Editing an antibody Fv against a Xanthocytophaga helix-turn-helix protein

The target is a helix-turn-helix domain-containing protein from Xanthocytophaga, possibly just one domain of it.

Target sequence: MDELLTYDQVAELLKVKKTTVKNWASLGKIPKTGIRGRFSRKAIEAWIEMQHVPSAIEIMKENLRNFKRK

Starting Fv, numbered sequentially along each chain: VH: EVKLVESGGGLVQPGGSLKLSCATSGFTFSDSIMYWVRQNSEKRLEWVAFIRPDGSQKFYADIVKGRFTISRDNAKNTLYLQMSRLKSEDTAMYYCTRINYPVDDDDDDDVLFSDWGQGTLVTVSA VL: DIQMTQTTSSLSASLGDRVTISCRASQDIDDDLNWYQQKPDGTVKLLIFYADNLASGVPSRFSGSGSGTDYSLTISNLEQEDIATYFCQQHDEDYSTFGGGTKLEIL

Predicted starting complex, target first:
Amino acid sequence: MDELLTYDQVAELLKVKKTTVKNWASLGKIPKTGIRGRFSRKAIEAWIEMQHVPSAIEIMKENLRNFKRK
Amino acid sequence: EVKLVESGGGLVQPGGSLKLSCATSGFTFSDSIMYWVRQNSEKRLEWVAFIRPDGSQKFYADIVKGRFTISRDNAKNTLYLQMSRLKSEDTAMYYCTRINYPVDDDDDDDVLFSDWGQGTLVTVSA
Amino acid sequence: DIQMTQTTSSLSASLGDRVTISCRASQDIDDDLNWYQQKPDGTVKLLIFYADNLASGVPSRFSGSGSGTDYSLTISNLEQEDIATYFCQQHDEDYSTFGGGTKLEIL
């Protein structure tokens, strides 16, 4: 079973503000589950890998690679 | 200066149709979530519909689902609401509103922008 | 659907007072709550977003608080221009609902 993350957990994983994650969700720019405020870890990781490479996204990709996870 | 100007309201009979328009300027329309919100004679506010910036997803209040269609034309900076099978309960002032969510994780830029037009009156009466 | 309740529909206060307007959600909305001001002429302005963040250009005498299902708007040092109706709104990526409004009158 894929791990489901809250807004806070996504923000910590990506090293961004919780409000930034909420903004992305409201704009439809971050993959969501059908459950309010719950995100698939696998979908988030895939989403990051598929982003066009602006400087901010490059930094988030590096942070994700350095973050210890299973 | 941000401007949102609604038009297309008027008097219609029950069962009729209207199409509302909202002409916008002074902000990047294609970056904004756009909303229709209505206010009835009792001053209650009700979200009618909203549409994501690229038009990819549209969302409706249950009370209008199947009867109203929201759309946008990003080349013309214009929001639309097609209303069909109108009922007396749809009588309201219809507002065009926007919310512009920042996408960058900037420590100094936590500001969310929201603006409302002046509204266009829809009256559904026999 | 999530229902938003403002049990106080009308409230009177004096210039310089501090007032608190309450809003309750039927379920946890995780701070996805906005506050709006509607002036008597119909003009609507965003005051607070994400429960406690002050919108651009809004005086610091306005503040938001709360979490879970219970939220509040506080207005300190009331001024004549604060005569308005105040609405809370829950905002989800799929739908939105408003409270019934609280009309503030200044004696």
């Amino acid at each position: 079973m894929d791990e489901l993350l809250t807004y806070d957990q996504v923000a910590e994983l990506l090293k961004v503000k919780k409000t930034t994650v909420k903004n992305w969700a409201s704009l439809g720019k971050i993959p969501k589950t059908g459950i309010r405020g719950r995100f698939s870890r696998k979908a988030i990781e895939a989403w990051i890998e598929m982003q066009h490479v602006p400087s901010a996204i490059e930094i988030m990709k590096e942070n994700l690679r350095n973050f210890k996870r299973k | 200066e941000v401007k949102l100007v609604e038009s297309g309201g008027g008097l219609v009979q029950p069962g009729g149709s209207l199409k509302l328009s909202c002409a916008t300027s002074g902000f990047t329309f294609s970056d904004s979530i756009m909303y229709w919100v209505r206010q009835n004679s009792e001053k209650r506010l009700e979200w009618v519909a909203f549409i994501r910036p690229d038009g990819s997803q549209k969302f409706y209040a249950d009370i209008v689902k199947g009867r109203f269609t929201i759309s946008r034309d990003n080349a013309k900076n214009t929001l639309y609401l097609q209303m069909s099978r109108l009922k007396s309960e749809d009588t309201a002032m219809y507002y065009c509103t926007r919310i512009n969510y920042p996408v960058d994780d900037d420590d100094d830029d936590d500001v969310l922008f929201s603006d409302w037009g002046q509204g266009t009156l829809v009256t559904v009466s026999a | 659907d999530i229902q938003m309740t403002q049990t106080t529909s009308s409230l009177s206060a004096s210039l310089g007072d501090r007032v608190t307007i309450s809003c309750r959600a039927s379920q946890d909305i995780d701070d996805d709550l906005n506050w709006y001001q509607q002036k008597p002429d119909g003009t609507v302005k965003l005051l607070i977003f994400y429960a406690d963040n002050l919108a651009s250009g809004v005086p610091s005498r306005f503040s938001g608080s709360g979490s879970g299902t219970d939220y509040s708007l506080t207005i300190s040092n009331l001024e004549q221009e604060d005569i308005a109706t105040y609405f809370c709104q829950q905002h989800d990526e799929d739908y939105s609902t408003f409270g019934g409004g609280t009309k503030l009158e200044i004696l």

Every structure and effect here is a computed prediction, with no experimental confirmation.

The first variant is VH Pro102Thr with VL Glu93Trp/Asp94Glu. The Pro102 backbone hydrogen-bonds to target Asn23, and Glu93 forms a salt bridge with target Lys32, which Asp94 only grazes. The variant is predicted to bind less tightly than the parent sequence, the best design so far, and is dropped. It has no reliable pose, though losing proline's rigidity or the salt bridge could contribute.

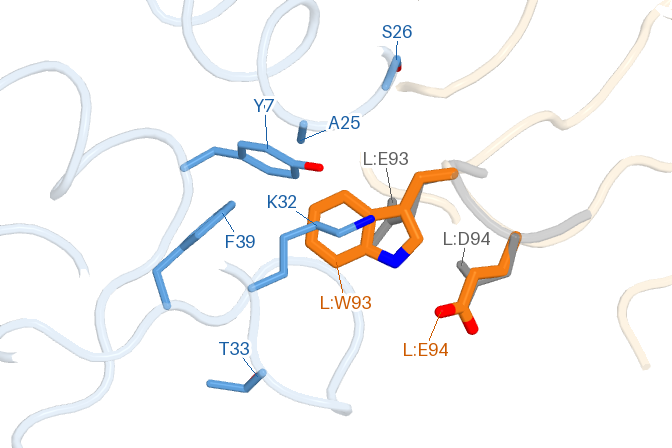
VL Glu93Trp/Asp94Glu laid onto the parent pose near target Tyr7, Ala25 and Lys32, with old side chains gray, new ones orange and target residues blue. Dashes in these pictures mark polar contacts in a single prediction; some don't hold up in repeat predictions, and the text doesn't count them.

Next comes VH Asp31Phe/Asp106Thr with VL Tyr50Trp. Asp31 brushes target Leu27, and the Asp106 backbone bonds to target Lys17. Tyr50 rests on target Thr19 and Lys22 and hydrogen-bonds to Asn23. I'd call this a predicted loser for binding. Its placement is uncertain, but tryptophan is bulkier than tyrosine and lacks its hydroxyl, so it may fit poorly.

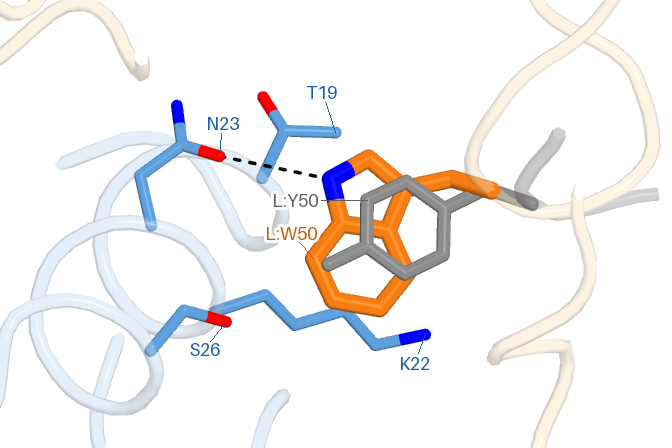
VL Tyr50Trp with target Thr19, Lys22, Asn23 and Ser26.

VL Ile29Leu/Asp92Gly edits two neighbors of target Arg36, which Ile29 skims and Asp92 holds in a salt bridge. The modelled interaction keeps about the same strength, and the parent sequence stays. Both new residues make only marginal contact with Arg36. The bridge seems dispensable, perhaps because VL Asp32 also pairs with that arginine.

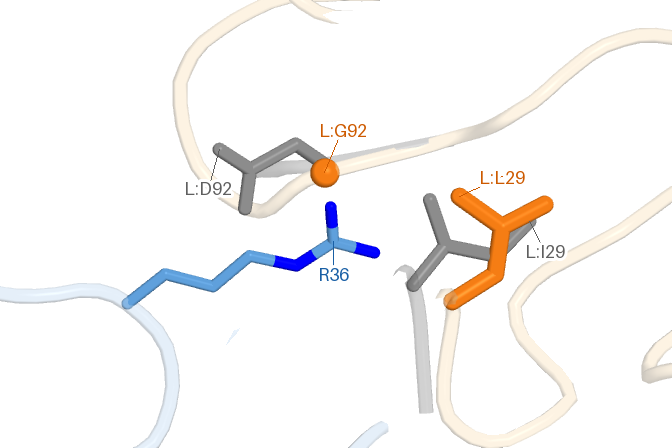
VL Ile29Leu/Asp92Gly with target Arg36.

In VH Arg52Tyr/Asp105Leu, the original arginine lies against target Leu27 and Gly28, near the like charge of Lys32. Asp105 nestles among target Val16, Lys17 and Thr20, hydrogen-bonding to the Lys17 backbone and to Thr20. This variant is expected to bind far less tightly, and no dependable pose emerges. Leucine's side chain cannot accept hydrogen bonds, which may outweigh any relief of charge repulsion.

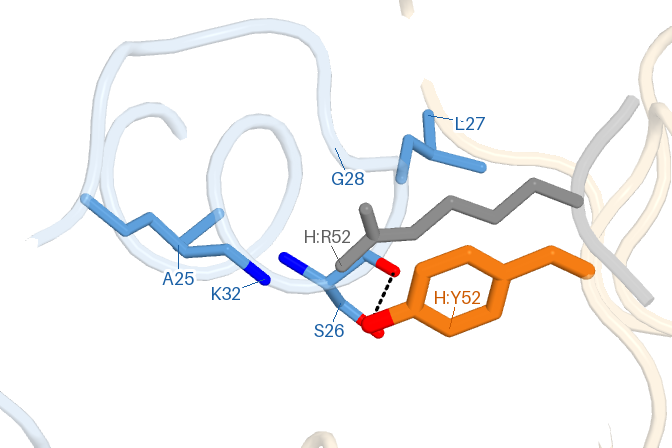
VH Arg52Tyr with target Ser26, Leu27, Gly28 and Lys32.

The next variant joins VH Val103Gln/Asp104Tyr to VL Asp92Gly. Val103 touches target Lys29 and bonds through its backbone to Trp24, Asp104 grazes target Thr20, and Asp92 pairs with target Arg36. This is a predicted winner and becomes the parent sequence. Gln103 keeps the backbone bond and adds a hydrogen bond to Lys29, a partner suited to its amide. Tyr104 reaches target Asn66, and VH Asp105 gains a salt bridge to target Lys17. Gly92 again gives up its bridge, so the benefit probably comes from the VH pair.

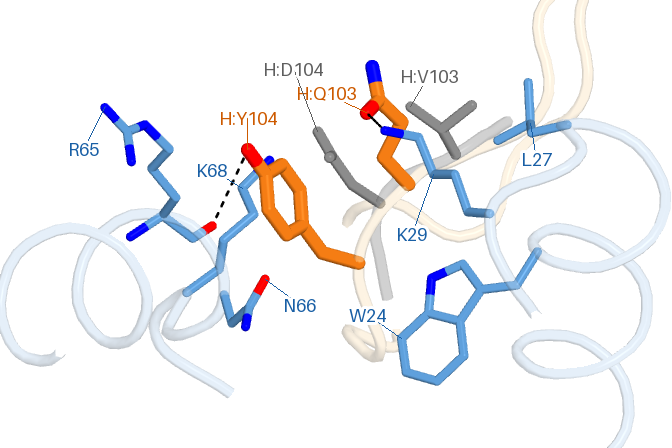
VH Val103Gln/Asp104Tyr with target Trp24, Leu27, Lys29 and Asn66.

VL Asp30Leu/Asp32Glu replaces two charged contacts. Asp30 forms salt bridges with target Lys18 and Lys22, and Asp32 with target Lys22 and Arg36. The computed interaction gains strength, and both edits carry forward. Leu30 retains a backbone bond to Lys22 and settles against target Tyr7 and Arg36. The longer Glu32 keeps the Arg36 bridge and hydrogen-bonds to Tyr7, while VL Glu93 loses its bond to that tyrosine. Covering an aromatic ring may be worth more here than pairing with flexible lysines.

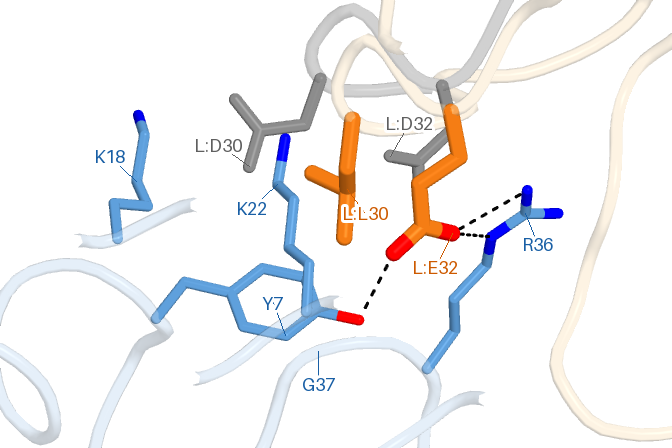
VL Asp30Leu/Asp32Glu with target Tyr7, Lys18, Lys22 and Arg36.

Next is VL Ile29Leu/Tyr50Phe. Ile29 now leans on target Arg36, and Tyr50 hydrogen-bonds to target Asn23, including its backbone. Predicted binding is far weaker, so the parent sequence stands. Phe50 still covers target Thr19 and Lys22 but loses the Asn23 bonds, and Leu29 hardly reaches Arg36. A new backbone bond from VH Asp107 to target Lys17 does not compensate. The missing hydroxyl is the likelier cause, since Ile29Leu was tolerated earlier, albeit when it had less contact to lose.

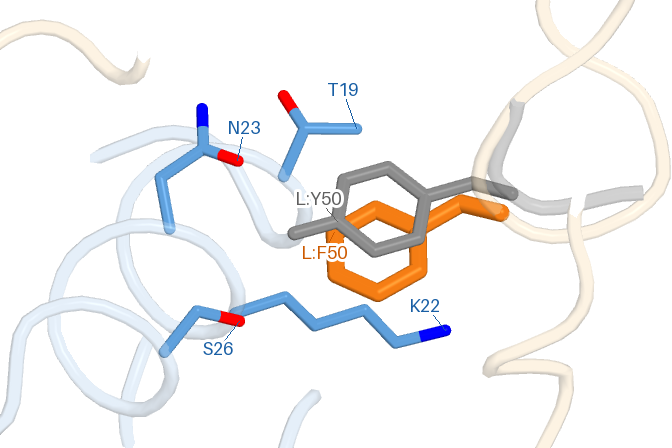
VL Tyr50Phe with target Thr19, Lys22, Asn23 and Ser26.

VH Tyr101Asn/Asp106Glu/Leu112Ile lies wholly in CDR-H3. Tyr101 spreads over target Asn23, Ser26 and Leu27, the Asp106 backbone bonds to target Lys17, and Leu112 just brushes Asn23. I'd call it a heavy loser for predicted binding. The model cannot place it confidently. Two edits are conservative, so suspicion falls on trading a broad ring for a small amide.

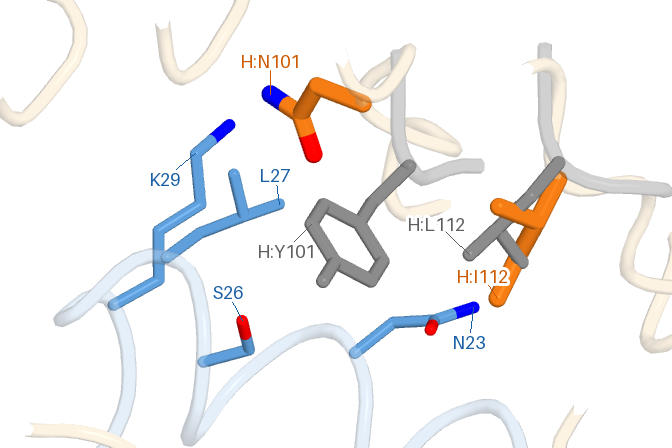
VH Tyr101Asn/Leu112Ile with target Asn23, Ser26, Leu27 and Lys29.

Now take VH Arg52Thr/Tyr101Gln with VL Ile29Trp. Arg52 and Tyr101 both lie against target Leu27, while Ile29 contacts target Arg36. The modelled interaction loses much of its strength and has no trustworthy pose. Smaller VH side chains may leave Leu27 uncovered, or tryptophan may crowd CDR-L1.

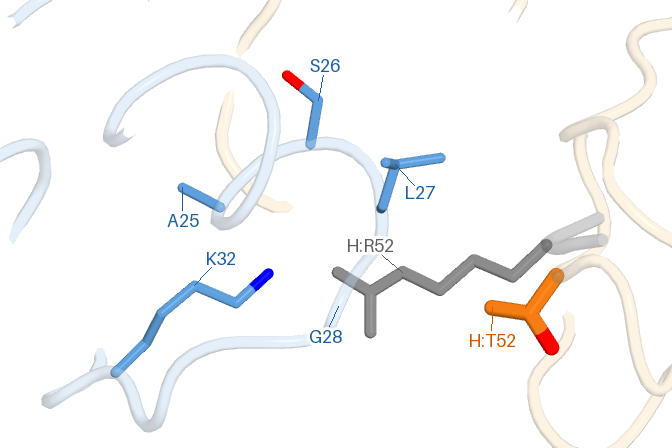
VH Arg52Thr laid onto the parent pose near target Ser26, Leu27, Gly28 and Lys32.

In VH Asp31Leu/Asp110Tyr, Asp31 starts with a glancing contact to target Leu27, while Asp110 has a salt bridge to target Lys17 and a hydrogen bond to Thr19. The variant is predicted to bind less tightly and is set aside. Leu31 adds no real packing, and Tyr110 only skims target Thr19 and Asn23. VH Asp106 loses its bond to Lys17 and VL Tyr50 its packing on Thr19, although VL Glu93 regains its bond to target Tyr7. The acid at 110 probably helps hold the loop against Lys17.

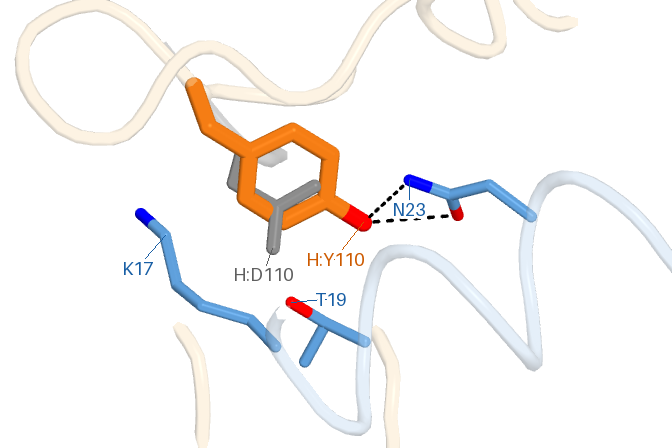
VH Asp110Tyr with target Lys17, Thr19 and Asn23.

VH Pro53Phe with VL His91Tyr alters a proline resting on target Leu27 and a histidine at the fringe of target Arg36. I expect a big loser for binding from this prediction, which offers no convincing pose. Both replacements are larger and could distort their loops, but there are no contacts to confirm that.

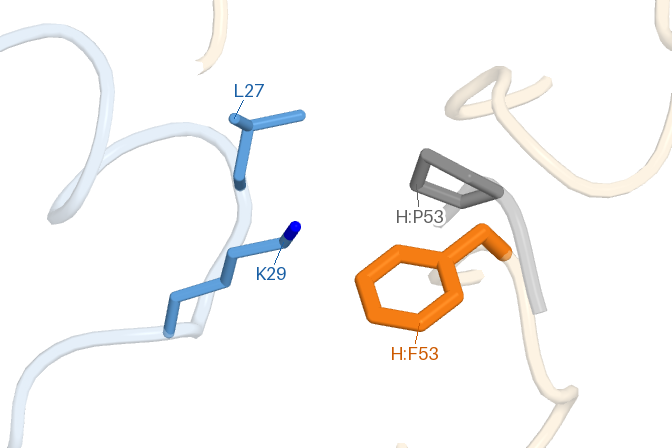
VH Pro53Phe with target Leu27 and Lys29.

VL Tyr50Ile/Gln90Leu changes the hydrogen-bond partners of target Asn23 and Arg36, respectively. The computed interaction weakens greatly, and the binding geometry is unresolved. Neither aliphatic side chain can make those bonds, and the result fits the earlier losses in variants lacking Tyr50.

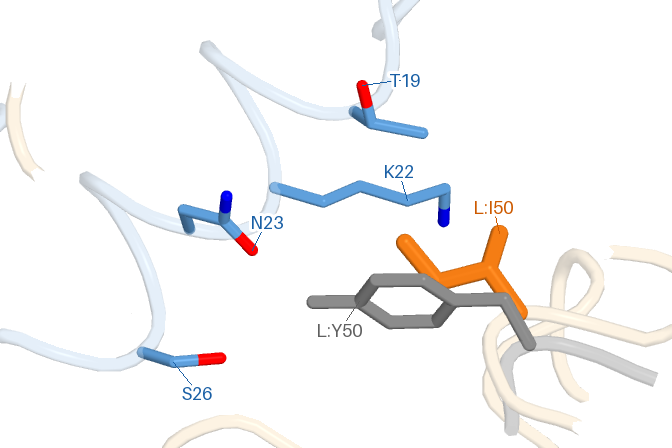
VL Tyr50Ile with target Thr19, Lys22, Asn23 and Ser26.

Next is VH Tyr104Ile with VL Ile29Met. In the current parent sequence, Tyr104 only grazes target Thr20, and Ile29 sits against target Arg36. The variant is predicted to bind far less tightly, without a settled pose. These modest contacts do not explain so large a drop, and either residue may instead support its loop's shape.

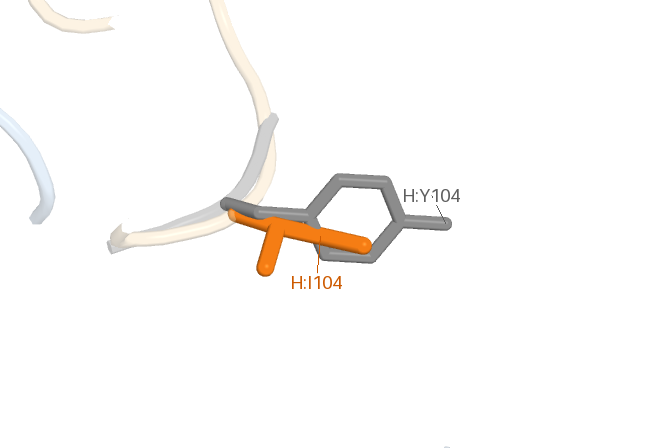
VH Tyr104Ile, with no target residue close enough to draw.

VH Ile33Tyr/Tyr101Ala edits two residues that both cover target Ser26 and Leu27, with Tyr101 also reaching Asn23. I'd call this a severe loser in predicted binding, and its pose is again uncertain. A ring at 33 apparently cannot substitute for the one at 101, and may itself crowd the site.

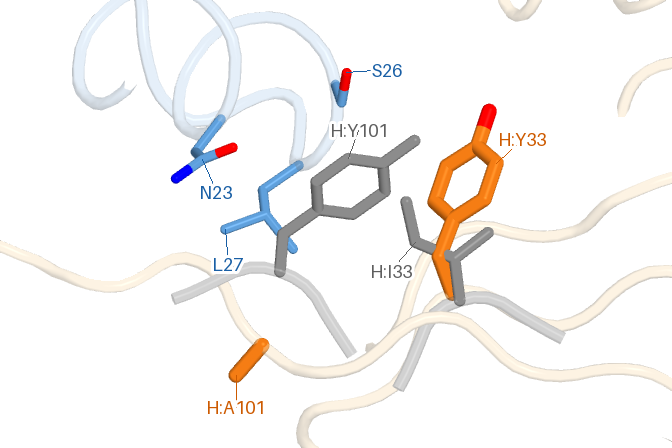
VH Ile33Tyr/Tyr101Ala laid onto the parent pose near target Asn23, Ser26 and Leu27.

VH Phe113Tyr with VL Glu93Pro changes one residue with no stable target contact and one that forms a salt bridge with target Lys32. The modelled interaction gains strength, making this the parent sequence. Tyr113 still has no lasting contact, while Pro93 fits against target Ala25 and Lys32. VL Glu32 adds packing on target Lys22, and VH Gln103 loses some on target Lys29. Proline may stiffen CDR-L3 while offering a compact nonpolar surface, though an indirect effect of Tyr113 remains possible.

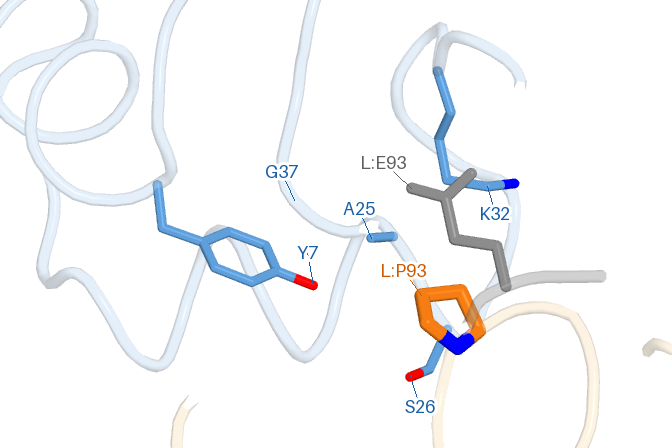
VL Glu93Pro with target Ala25, Ser26 and Lys32.

In VH Ser32Asn/Arg52Lys, Ser32 has no persistent target contact, while Arg52 now hydrogen-bonds to the backbone of target Ala25 and Ser26 and lies along Leu27 and Gly28. The variant is expected to bind about as tightly, and the parent sequence is kept. Asn32 stays off the interface. Lys52 retains the Ser26 bond and touches Ser26 and Leu27, suggesting that a long, positive hydrogen-bond donor suffices.

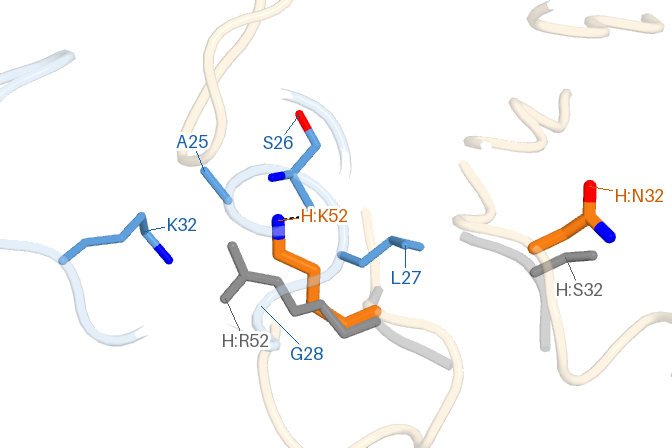
VH Ser32Asn/Arg52Lys with target Ala25, Ser26, Leu27 and Gly28.

The best design carries VH Val103Gln/Asp104Tyr/Phe113Tyr and VL Asp30Leu/Asp32Glu/Asp92Gly/Glu93Pro. It is predicted to bind far better than the starting Fv, with moderate confidence in its interface.

Final sequence: VH: EVKLVESGGGLVQPGGSLKLSCATSGFTFSDSIMYWVRQNSEKRLEWVAFIRPDGSQKFYADIVKGRFTISRDNAKNTLYLQMSRLKSEDTAMYYCTRINYPQYDDDDDDVLYSDWGQGTLVTVSA VL: DIQMTQTTSSLSASLGDRVTISCRASQDILDELNWYQQKPDGTVKLLIFYADNLASGVPSRFSGSGSGTDYSLTISNLEQEDIATYFCQQHGPDYSTFGGGTKLEIL

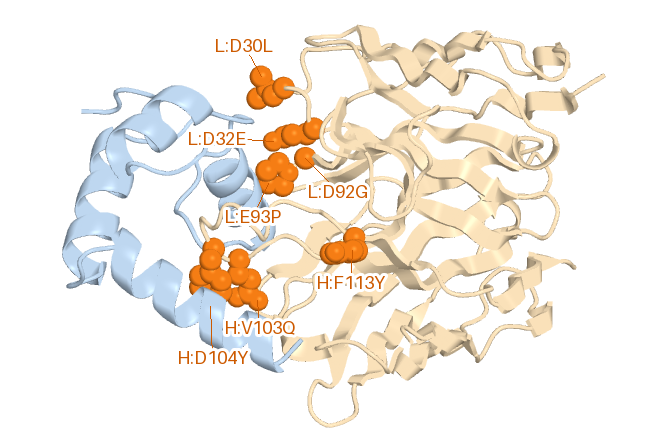
The final complex, with the target pale blue, the binder pale orange and side chains that differ from the start as orange spheres.

The predictions favor a binder that covers the target helix around Thr19 to Leu27 and meets the nearby positive charges selectively. Target Asn23, Ser26 and Leu27 appear to want tyrosines at VL 50 and VH 101, supported by VH Ile33 and an arginine or lysine at VH 52. Target Lys17 suits the acidic CDR-H3 stretch, notably VH Asp105 and Asp110, while target Lys29 suits an amide at VH 103. Around target Tyr7, Ala25, Lys32 and Arg36, the models prefer nonpolar VL Leu30 and Pro93 alongside acidic VL Glu32 and Asp94 and polar VL Gln90. The original salt bridges at VL 30, 92 and 93 look expendable.

Because edits came in groups, these assignments are inferences. The predictions argue against removing the VL Tyr50 hydroxyl, shrinking VH Tyr101, neutralizing VH Asp105 or Asp110, or placing bulky rings at VH 33, 52 or 53.